# Antibody Fv design against a GRAM domain-containing protein

The target was a GRAM domain-containing protein from Thermoplasmata. The site spanned its N-terminal loop and strand, its C-terminal helix and tail, and short segments between them.

Target sequence: MIELEKGERVMLEKSANLRGAHRKVPGTLTITNRKLHFIPFLSHRSVTVCMEDIAGVEFVNGLIKKMKVTTEDREYVFSIREAAHVVSLVKALIGSPQDL

Starting Fv: VH: QVQLVQSGAEVKKPGASVKVSCKASGYTRTLAIISWVRQAPGQGIEWMGWILTGTIYANYAQKVQGRVTMTTDRSTSTAYMDLRSLRSDDTAVYYCAREPVPTARRRLDYEYELVWGQGTTVTVSS VL: DVVMTQSPLSLPVTLGQPASISCRSSQSLTYSEDNTFLNWFQQRPGQSPRRLIYKASNRDSGVPDRFSGSGSGTDFTLKISRVEAEDVGFYYCMQDYNAPHTFGGGTKVEIK

Predicted structure:
């Protein structure tokens, strides 16, 4: 269950796998201009990462293409189709200090 | 305040390609969605896709998937829609539209307007 | 793909009288409370489309208050409280809930 603020817009909603401690967790990733929100298929425990809290986002090239999202406290690694495009989207939504 | 000016009319033969440009003027440094739609003579409006400016992130309608590429050029504030392998049923007026997208570092107090280009007529005939 | 069905296809109206256009989607466009991804567009003869309403009921900037939108879920209505001569043209609903974004077939508004 995702709540949207006024003016918040869904930019992408796709199936993805979030890296867990022992296995990948399949679910739905929703990206808005405010946050990343991941809902596992088999759980009601969602993960929300506010764009304001993201310190970095990287494309991880390899056999399985991934997006790594880094906050002050931890990393989130998503396996998702067209991961390079998703990384480009998230970088744009975070914005640049020079754009301010 | 933002205006969109599209490239001029094109007449093409089946199998050719067309590249329509959409130049933004005014205050254009803000992240935006550029959408492309088309309207065949006497028909309704058909969505072709959209691209987020300054990124490689684009979404295309399945009907044109594989034949269309949307790009932006930040230095010229211009968006492009390149449609290949033209068929007679690609004859239409093509429109671009721009809507700003607030970012985490640039929040806005009110919504931006959706602005349209004037349209580009593409005629595909043998 | 989400199918958008408009009615009527043609709407002859009398100046100064109200007009109403219906749109129905093949699936719910309501994502969450206050977030229904349904838009209304006007296209005057020979002109580019113009957005009138976004998120089902919000007027876009510069749109006269005689235009109003309502509805949620799958059923939506555009109303013109008092039709003016400049309102002649085509009206389209459009969903931006899912790609591909899809339009209704249009409603032609013309003066009797």
């Amino acid at each position: 269950m995702i709540e949207l603020e006024k003016g918040e817009r869904v930019m992408l909603e796709k199936s993805a796998n979030l890296r867990g401690a022992h296995r990948k967790v399949p679910g739905t990733l929703t990206i808005t201009n405010r946050k990343l929100h991941f809902i596992p298929f088999l759980s009601h425990r969602s993960v929300t990462v506010c764009m304001e809290d993201i310190a970095g986002v990287e494309f991880v090239n390899g056999l399985i293409k991934k997006m790594k999202v880094t906050t002050e406290d931890r990393e989130y690694v998503f396996s998702i189709r067209e991961a390079a495009h998703v990384v480009s989207l998230v970088k744009a939504l975070i914005g640049s200090p020079q754009d301010l | 305040q933002v205006q969109l000016v599209q490239s001029g009319a094109e007449v093409k033969k089946p199998g050719a390609s067309v590249k329509v440009s959409c130049k933004a003027s005014g205050y254009t440094r803000t992240l935006a969605i550029i959408s492309w739609v088309r309207q065949a003579p006497g028909q309704g409006i058909e969505w072709m896709g959209w691209i987020l400016t300054g990124t490689i992130y684009a979404n295309y309608a399945q009907k044109v998937q594989g034949r269309v590429t949307m790009t932006t050029d930040r230095s010229t504030s211009t968006a492009y829609m390149d449609l290949r392998s033209l068929r007679s049923d690609d004859t239409a007026v093509y429109y671009c539209a721009r809507e700003p997208v607030p970012t985490a570092r640039r929040r806005l107090d009110y919504e931006y307007e959706l602005v349209w280009g004037q349209g580009t007529t593409v005629t595909v005939s043998s | 793909d989400v199918v958008m069905t408009q009615s009527p296809l043609s709407l002859p109206v009398t100046l100064g009288q109200p007009a109403s256009i219906s749109c129905r989607s093949s699936q719910s466009l309501t994502y969450s409370e206050d977030n229904t991804f349904l838009n209304w567009f006007q296209q005057r003869p020979g002109q580019s489309p113009r957005r009138l309403i976004y998120k089902a009921s919000n007027r876009d900037s510069g749109v006269p208050d005689r235009f109003s939108g309502s509805g949620s879920g799958t059923d939506f209505t555009l109303k013109i409280s008092r039709v003016e001569a400049e309102d002649v043209g085509f009206y389209y609903c459009m969903q931006d809930y899912n790609a591909p974004h899809t339009f209704g077939g249009g409603t032609k508004v013309e003066i009797k």

All structures and effects on binding were computational predictions, not measurements. Numbering is sequential along each chain. Binder residues are marked VH or VL, and unmarked residues are the target's. The parent sequence was the best design at each point and changed only where stated.

## CDR-L1 and the helix-facing VH loops

Round 1 combined VH Y57→W and VL Y31→D, and the predicted outcome against the parent sequence was a loss. The VH tyrosine had hydrogen-bonded to the M11 backbone and rested against L12, H85 and L89. Tryptophan gave up that bond and H85, reaching K14 and V86 instead. The VL tyrosine had covered I2, L4 and V10 and bonded to E13, whereas aspartate only grazed K6. A short acid probably suited this greasy patch with its acidic edge poorly, though either replacement could have been responsible.

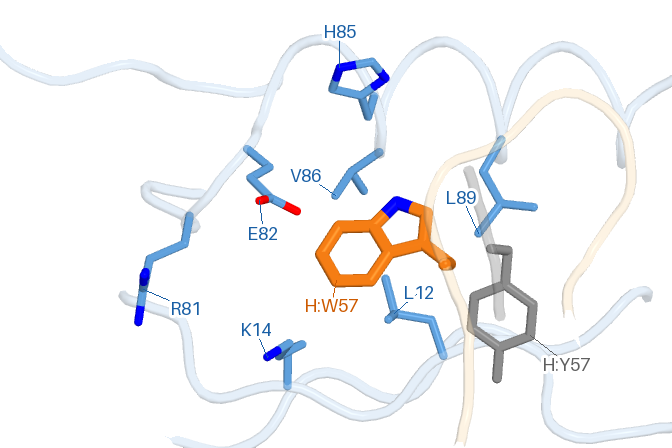
VH Y57→W near L12, K14, V86 and L89, with the old binder laid onto the new pose (old side chain gray, new orange, target residues blue). Only one of the repeated predictions is pictured each time, with dashes for its possible hydrogen bonds; the discussion ignores those that don't recur across predictions.

In round 2, VH L31→V with VL Y31→R was expected to come out ahead of the parent sequence. Valine kept leucine's contact with A92 but not L93. Arginine left I2, stayed against L4 and V10, and turned the hydrogen bond with E13 into a salt bridge, a plausible fit for its nonpolar stem and charged tip. VH L52 also met M11. Both replacements were carried forward.

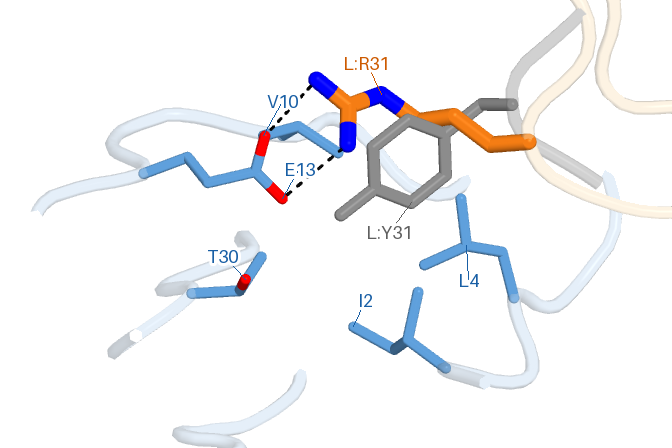
VL Y31→R beside I2, L4, V10 and E13.

## CDR-H3 and the C-terminal tail

Round 3, VH P102→L with VH R105→F, was predicted to leave a far poorer binder than the parent sequence. Leucine preserved proline's backbone hydrogen bond to N33. Phenylalanine still lay along I94 to P97 and reached L100, but arginine's hydrogen bonds to the I94 and G95 backbones disappeared. Extra nonpolar contact may not have made up for them, although the two replacements were not separated.

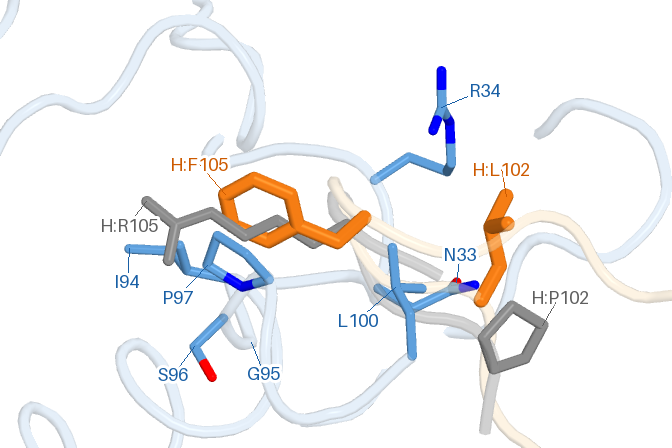
VH R105→F and VH P102→L with N33, R34, I94 to P97 and L100.

For VH R29→S with VH T103→S in round 4, the computed outcome was a large loss. The arginine had bonded to the Q98 backbone, while serine found no lasting partner. The threonine had leaned on L93, which its smaller replacement only brushed. VH A104 also lost E52 and I94, and VH R105 lost its backbone bond to I94, suggesting that the loop had loosened.

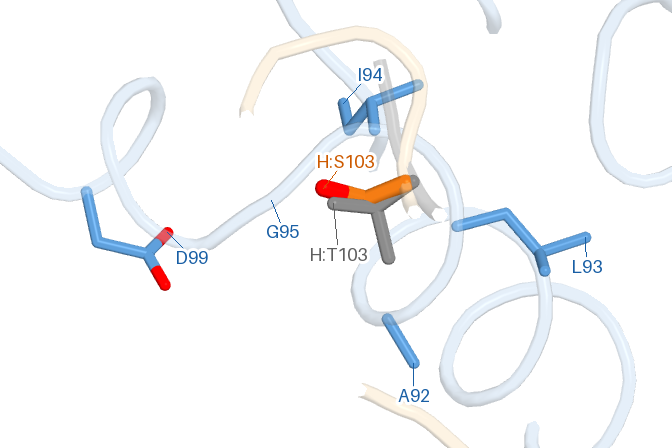
VH T103→S near L93, I94 and G95.

## VL and the N-terminal loop

Round 5, VL S32→T with VL K55→R, was expected to finish level with the parent sequence. Serine had skimmed I2 and L4, and threonine met M1. Arginine reproduced lysine's hydrogen bond to the E8 backbone, so either basic side chain appeared able to supply it. Neither replacement was kept.

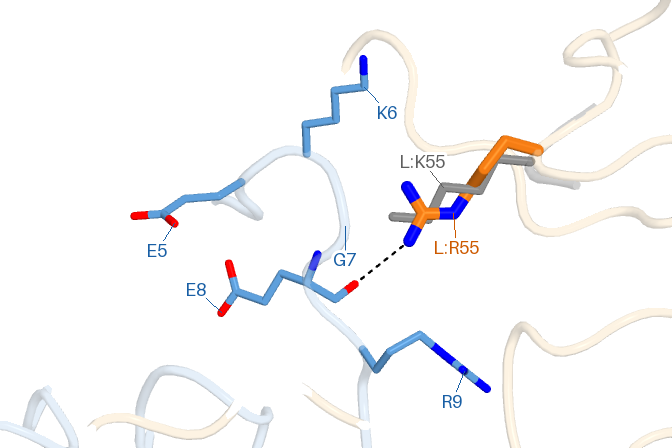
VL K55→R beside the target loop from E5 to R9.

## CDR-H2 and the surrounding loops

In round 6, VH V31→T with VH I56→W was predicted to make a poorer binder. Threonine, similar to valine in shape but more polar, retained only a faint contact with A92. Tryptophan sat against H85 as isoleucine had, but the backbone hydrogen bond to S88 was lost, perhaps because the bulky ring displaced the loop.

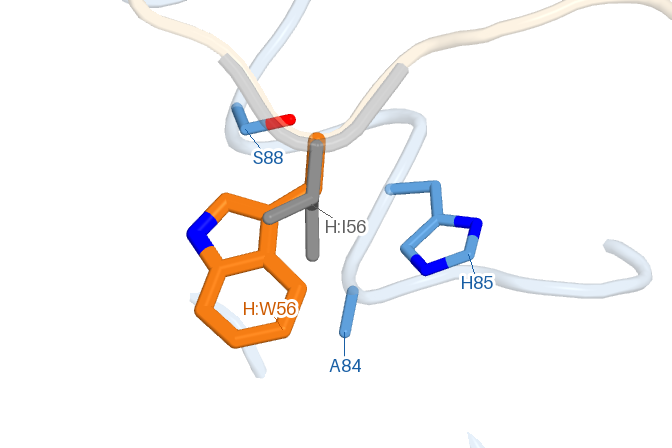
VH I56→W with A84, H85 and S88.

Round 7 paired VH Y57→W with VL F37→G, and the modelled result was a loss. Tryptophan kept L12, H85 and L89 and added V86, but lacked the bond to M11. Glycine removed the ring that had covered L4, and VL N35 lost its hydrogen bond to that residue's backbone. Uncovering L4 was a plausible cost, though tryptophan had now appeared in two losing pairs.

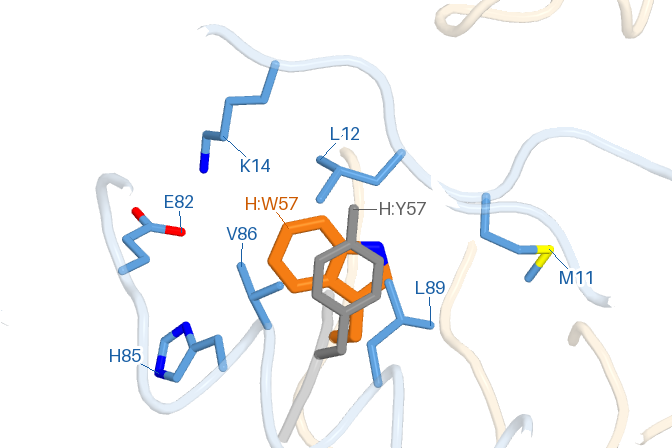
VH Y57→W among M11, L12, H85, V86 and L89.

In round 8, VH T53→S with VH P102→D was expected to outperform the parent sequence. Neither threonine nor serine at VH 53 held a steady target contact. Aspartate kept the backbone bond to N33 and added a salt bridge to R34, while VH A104 gained a backbone bond with I94. The new charge pair was the likeliest explanation, although it was not tested alone. Both replacements entered the parent sequence.

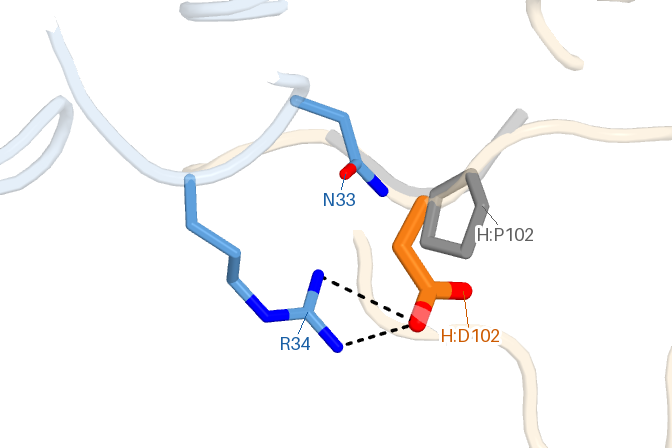
VH P102→D beside N33 and R34.

Round 9, VH Y57→R with VL K55→G, was predicted to weaken binding. Arginine formed a salt bridge with E82 and a backbone bond to H85, but abandoned M11, L12 and L89. Glycine lost lysine's bond to E8, and VH L52 shifted from M11 to L89 and L93. The added charge pair apparently did not offset these changes.

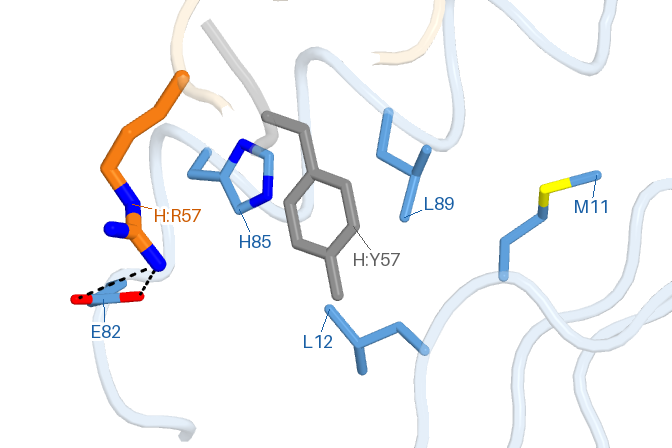
VH Y57→R with L12, E82, H85 and L89.

For VH Y57→F alone in round 10, the computed outcome was a wash. Phenylalanine held L12, H85 and L89 but had no hydroxyl for the M11 backbone. The bonds from VH A104 to I94 and from VL K55 to E8 also lapsed. The ring therefore seemed to matter more than its hydroxyl. Tyrosine stayed.

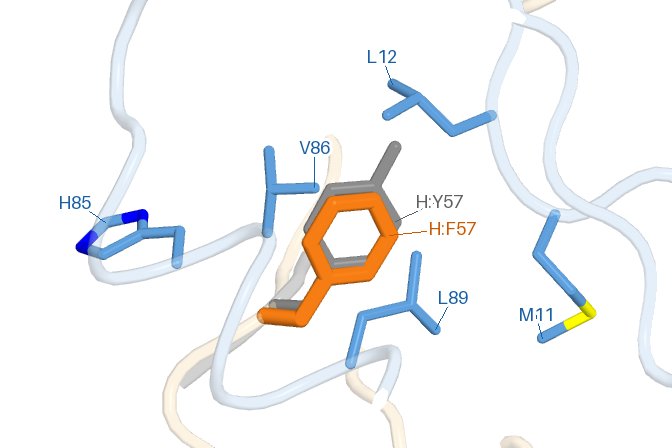
VH Y57→F near M11, L12, H85 and L89.

In round 11, VH T55→S alone was expected to come out ahead of the parent sequence. Both side chains touched S88, and the differences lay elsewhere. VH L52 gained L89 and L93, and VH V101 moved from N33 to M11, while the bonds from VH Y57 to M11 and from VL K55 to E8 were lost. Removing a methyl group may have let the loop settle against the helix's leucines. Serine was carried forward.

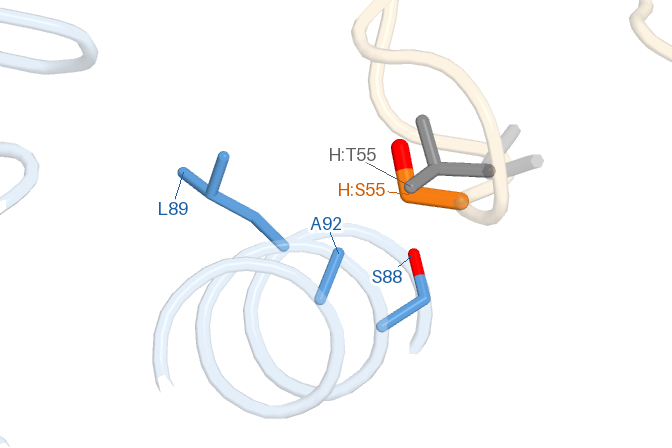
VH T55→S alongside S88, L89 and A92.

## The C-terminal helix and the VL edge

Round 12, VH V31→L with VH Y57→F, was predicted to give a poorer binder. Valine by then only grazed A92 and D99, whereas leucine pressed against A92 and L93. Phenylalanine kept tyrosine's contacts except V86. Elsewhere VH L52 lost L89, VH S55 lost S88, and VH V101 returned from M11 to N33, partly undoing the previous round's arrangement.

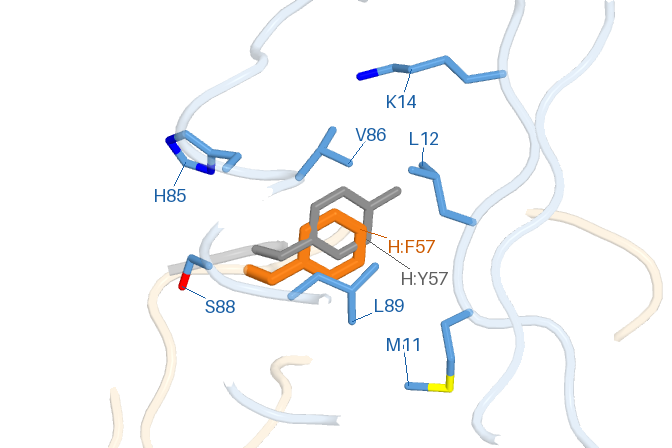
VH Y57→F with L12, H85, V86 and L89.

Round 13 tried VH V31→L by itself, and the modelled outcome was a loss. Leucine again reached A92 and L93, but VH L52 lost L89, and VH A104 lost both its backbone bond to L93 and its contact with I94. The longer side chain probably crowded the neighbouring loops, which could also have accounted for round 12.

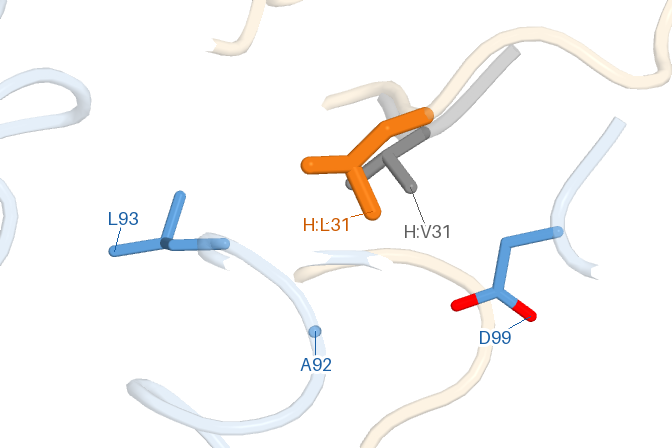
VH V31→L near A92, L93 and D99.

In round 14, VH I56→T with VL Y97→F was expected to match the parent sequence. Threonine traded isoleucine's nonpolar contact with H85 for side-chain hydrogen bonds to H85 and S88. Phenylalanine met M1 where tyrosine had no stable partner, and VL R31 lost V10. These exchanges may have cancelled out, and neither replacement was kept.

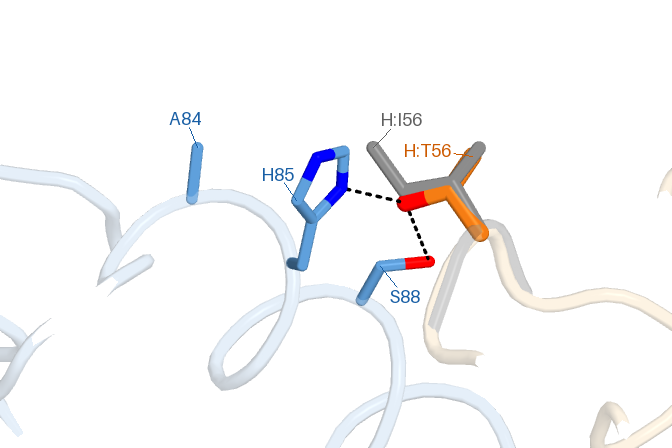
VH I56→T beside A84, H85 and S88.

Round 15, VH S55→T with VL F37→L, was predicted to leave a weaker binder. Threonine still touched S88 and the bond from VH Y57 to M11 returned, but VH L52 lost L89 and VH V101 lost M11, largely reversing round 11. Leucine also failed to hold L4 as the larger ring had, so both replacements may have contributed.

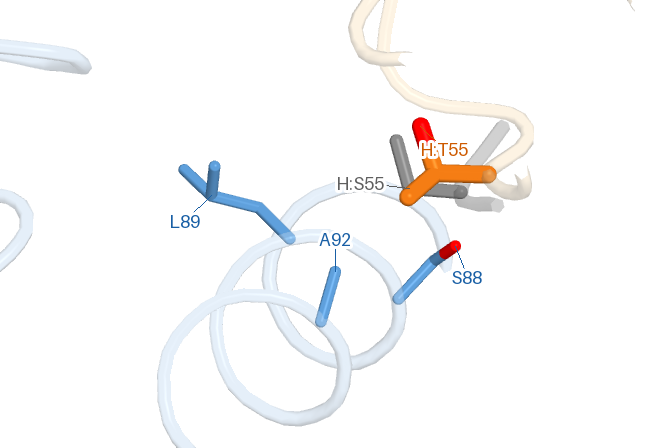
VH S55→T with S88, L89 and A92.

## The whole interface

The best design came from round 11 and carried VH L31→V, VH T53→S, VH T55→S, VH P102→D and VL Y31→R. It was predicted to bind far better than the starting Fv, and its interface was modelled with confidence.

Final Fv: VH: QVQLVQSGAEVKKPGASVKVSCKASGYTRTVAIISWVRQAPGQGIEWMGWILSGSIYANYAQKVQGRVTMTTDRSTSTAYMDLRSLRSDDTAVYYCAREPVDTARRRLDYEYELVWGQGTTVTVSS VL: DVVMTQSPLSLPVTLGQPASISCRSSQSLTRSEDNTFLNWFQQRPGQSPRRLIYKASNRDSGVPDRFSGSGSGTDFTLKISRVEAEDVGFYYCMQDYNAPHTFGGGTKVEIK

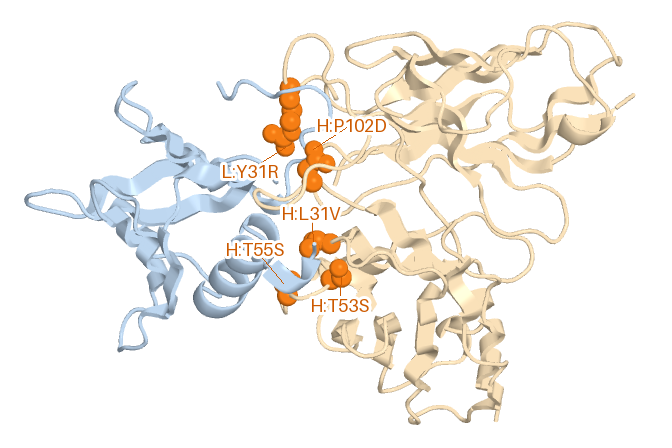
The final complex, with the target pale blue, the binder pale orange and side chains that differ from the start as orange spheres.

Along the helix, the predictions favored tyrosine or phenylalanine at VH 57 against L12, H85 and L89. Single replacements supported compact valine at VH 31 and serine at VH 55, which apparently left room for VH L52 to reach L89. Isoleucine or threonine seemed acceptable at VH 56.

Around this core, the favored designs matched charges: VL R31 with E13, VH D102 with R34, and the unvaried VH E99 and VL D96 with R9. They also retained VL F37 over L4, VH R29 by the tail, and VH T103 to VH R105 along L93 to P97, with backbone hydrogen bonds intact.

The predictions disfavored extra bulk at VH 31 and VH 55. On the weaker evidence of paired replacements, they also argued against tryptophan at VH 56, tryptophan or arginine at VH 57, an acid at VL 31, a smaller residue at VL 37 and, most strongly, changes that broke the backbone bond between VH 105 and I94.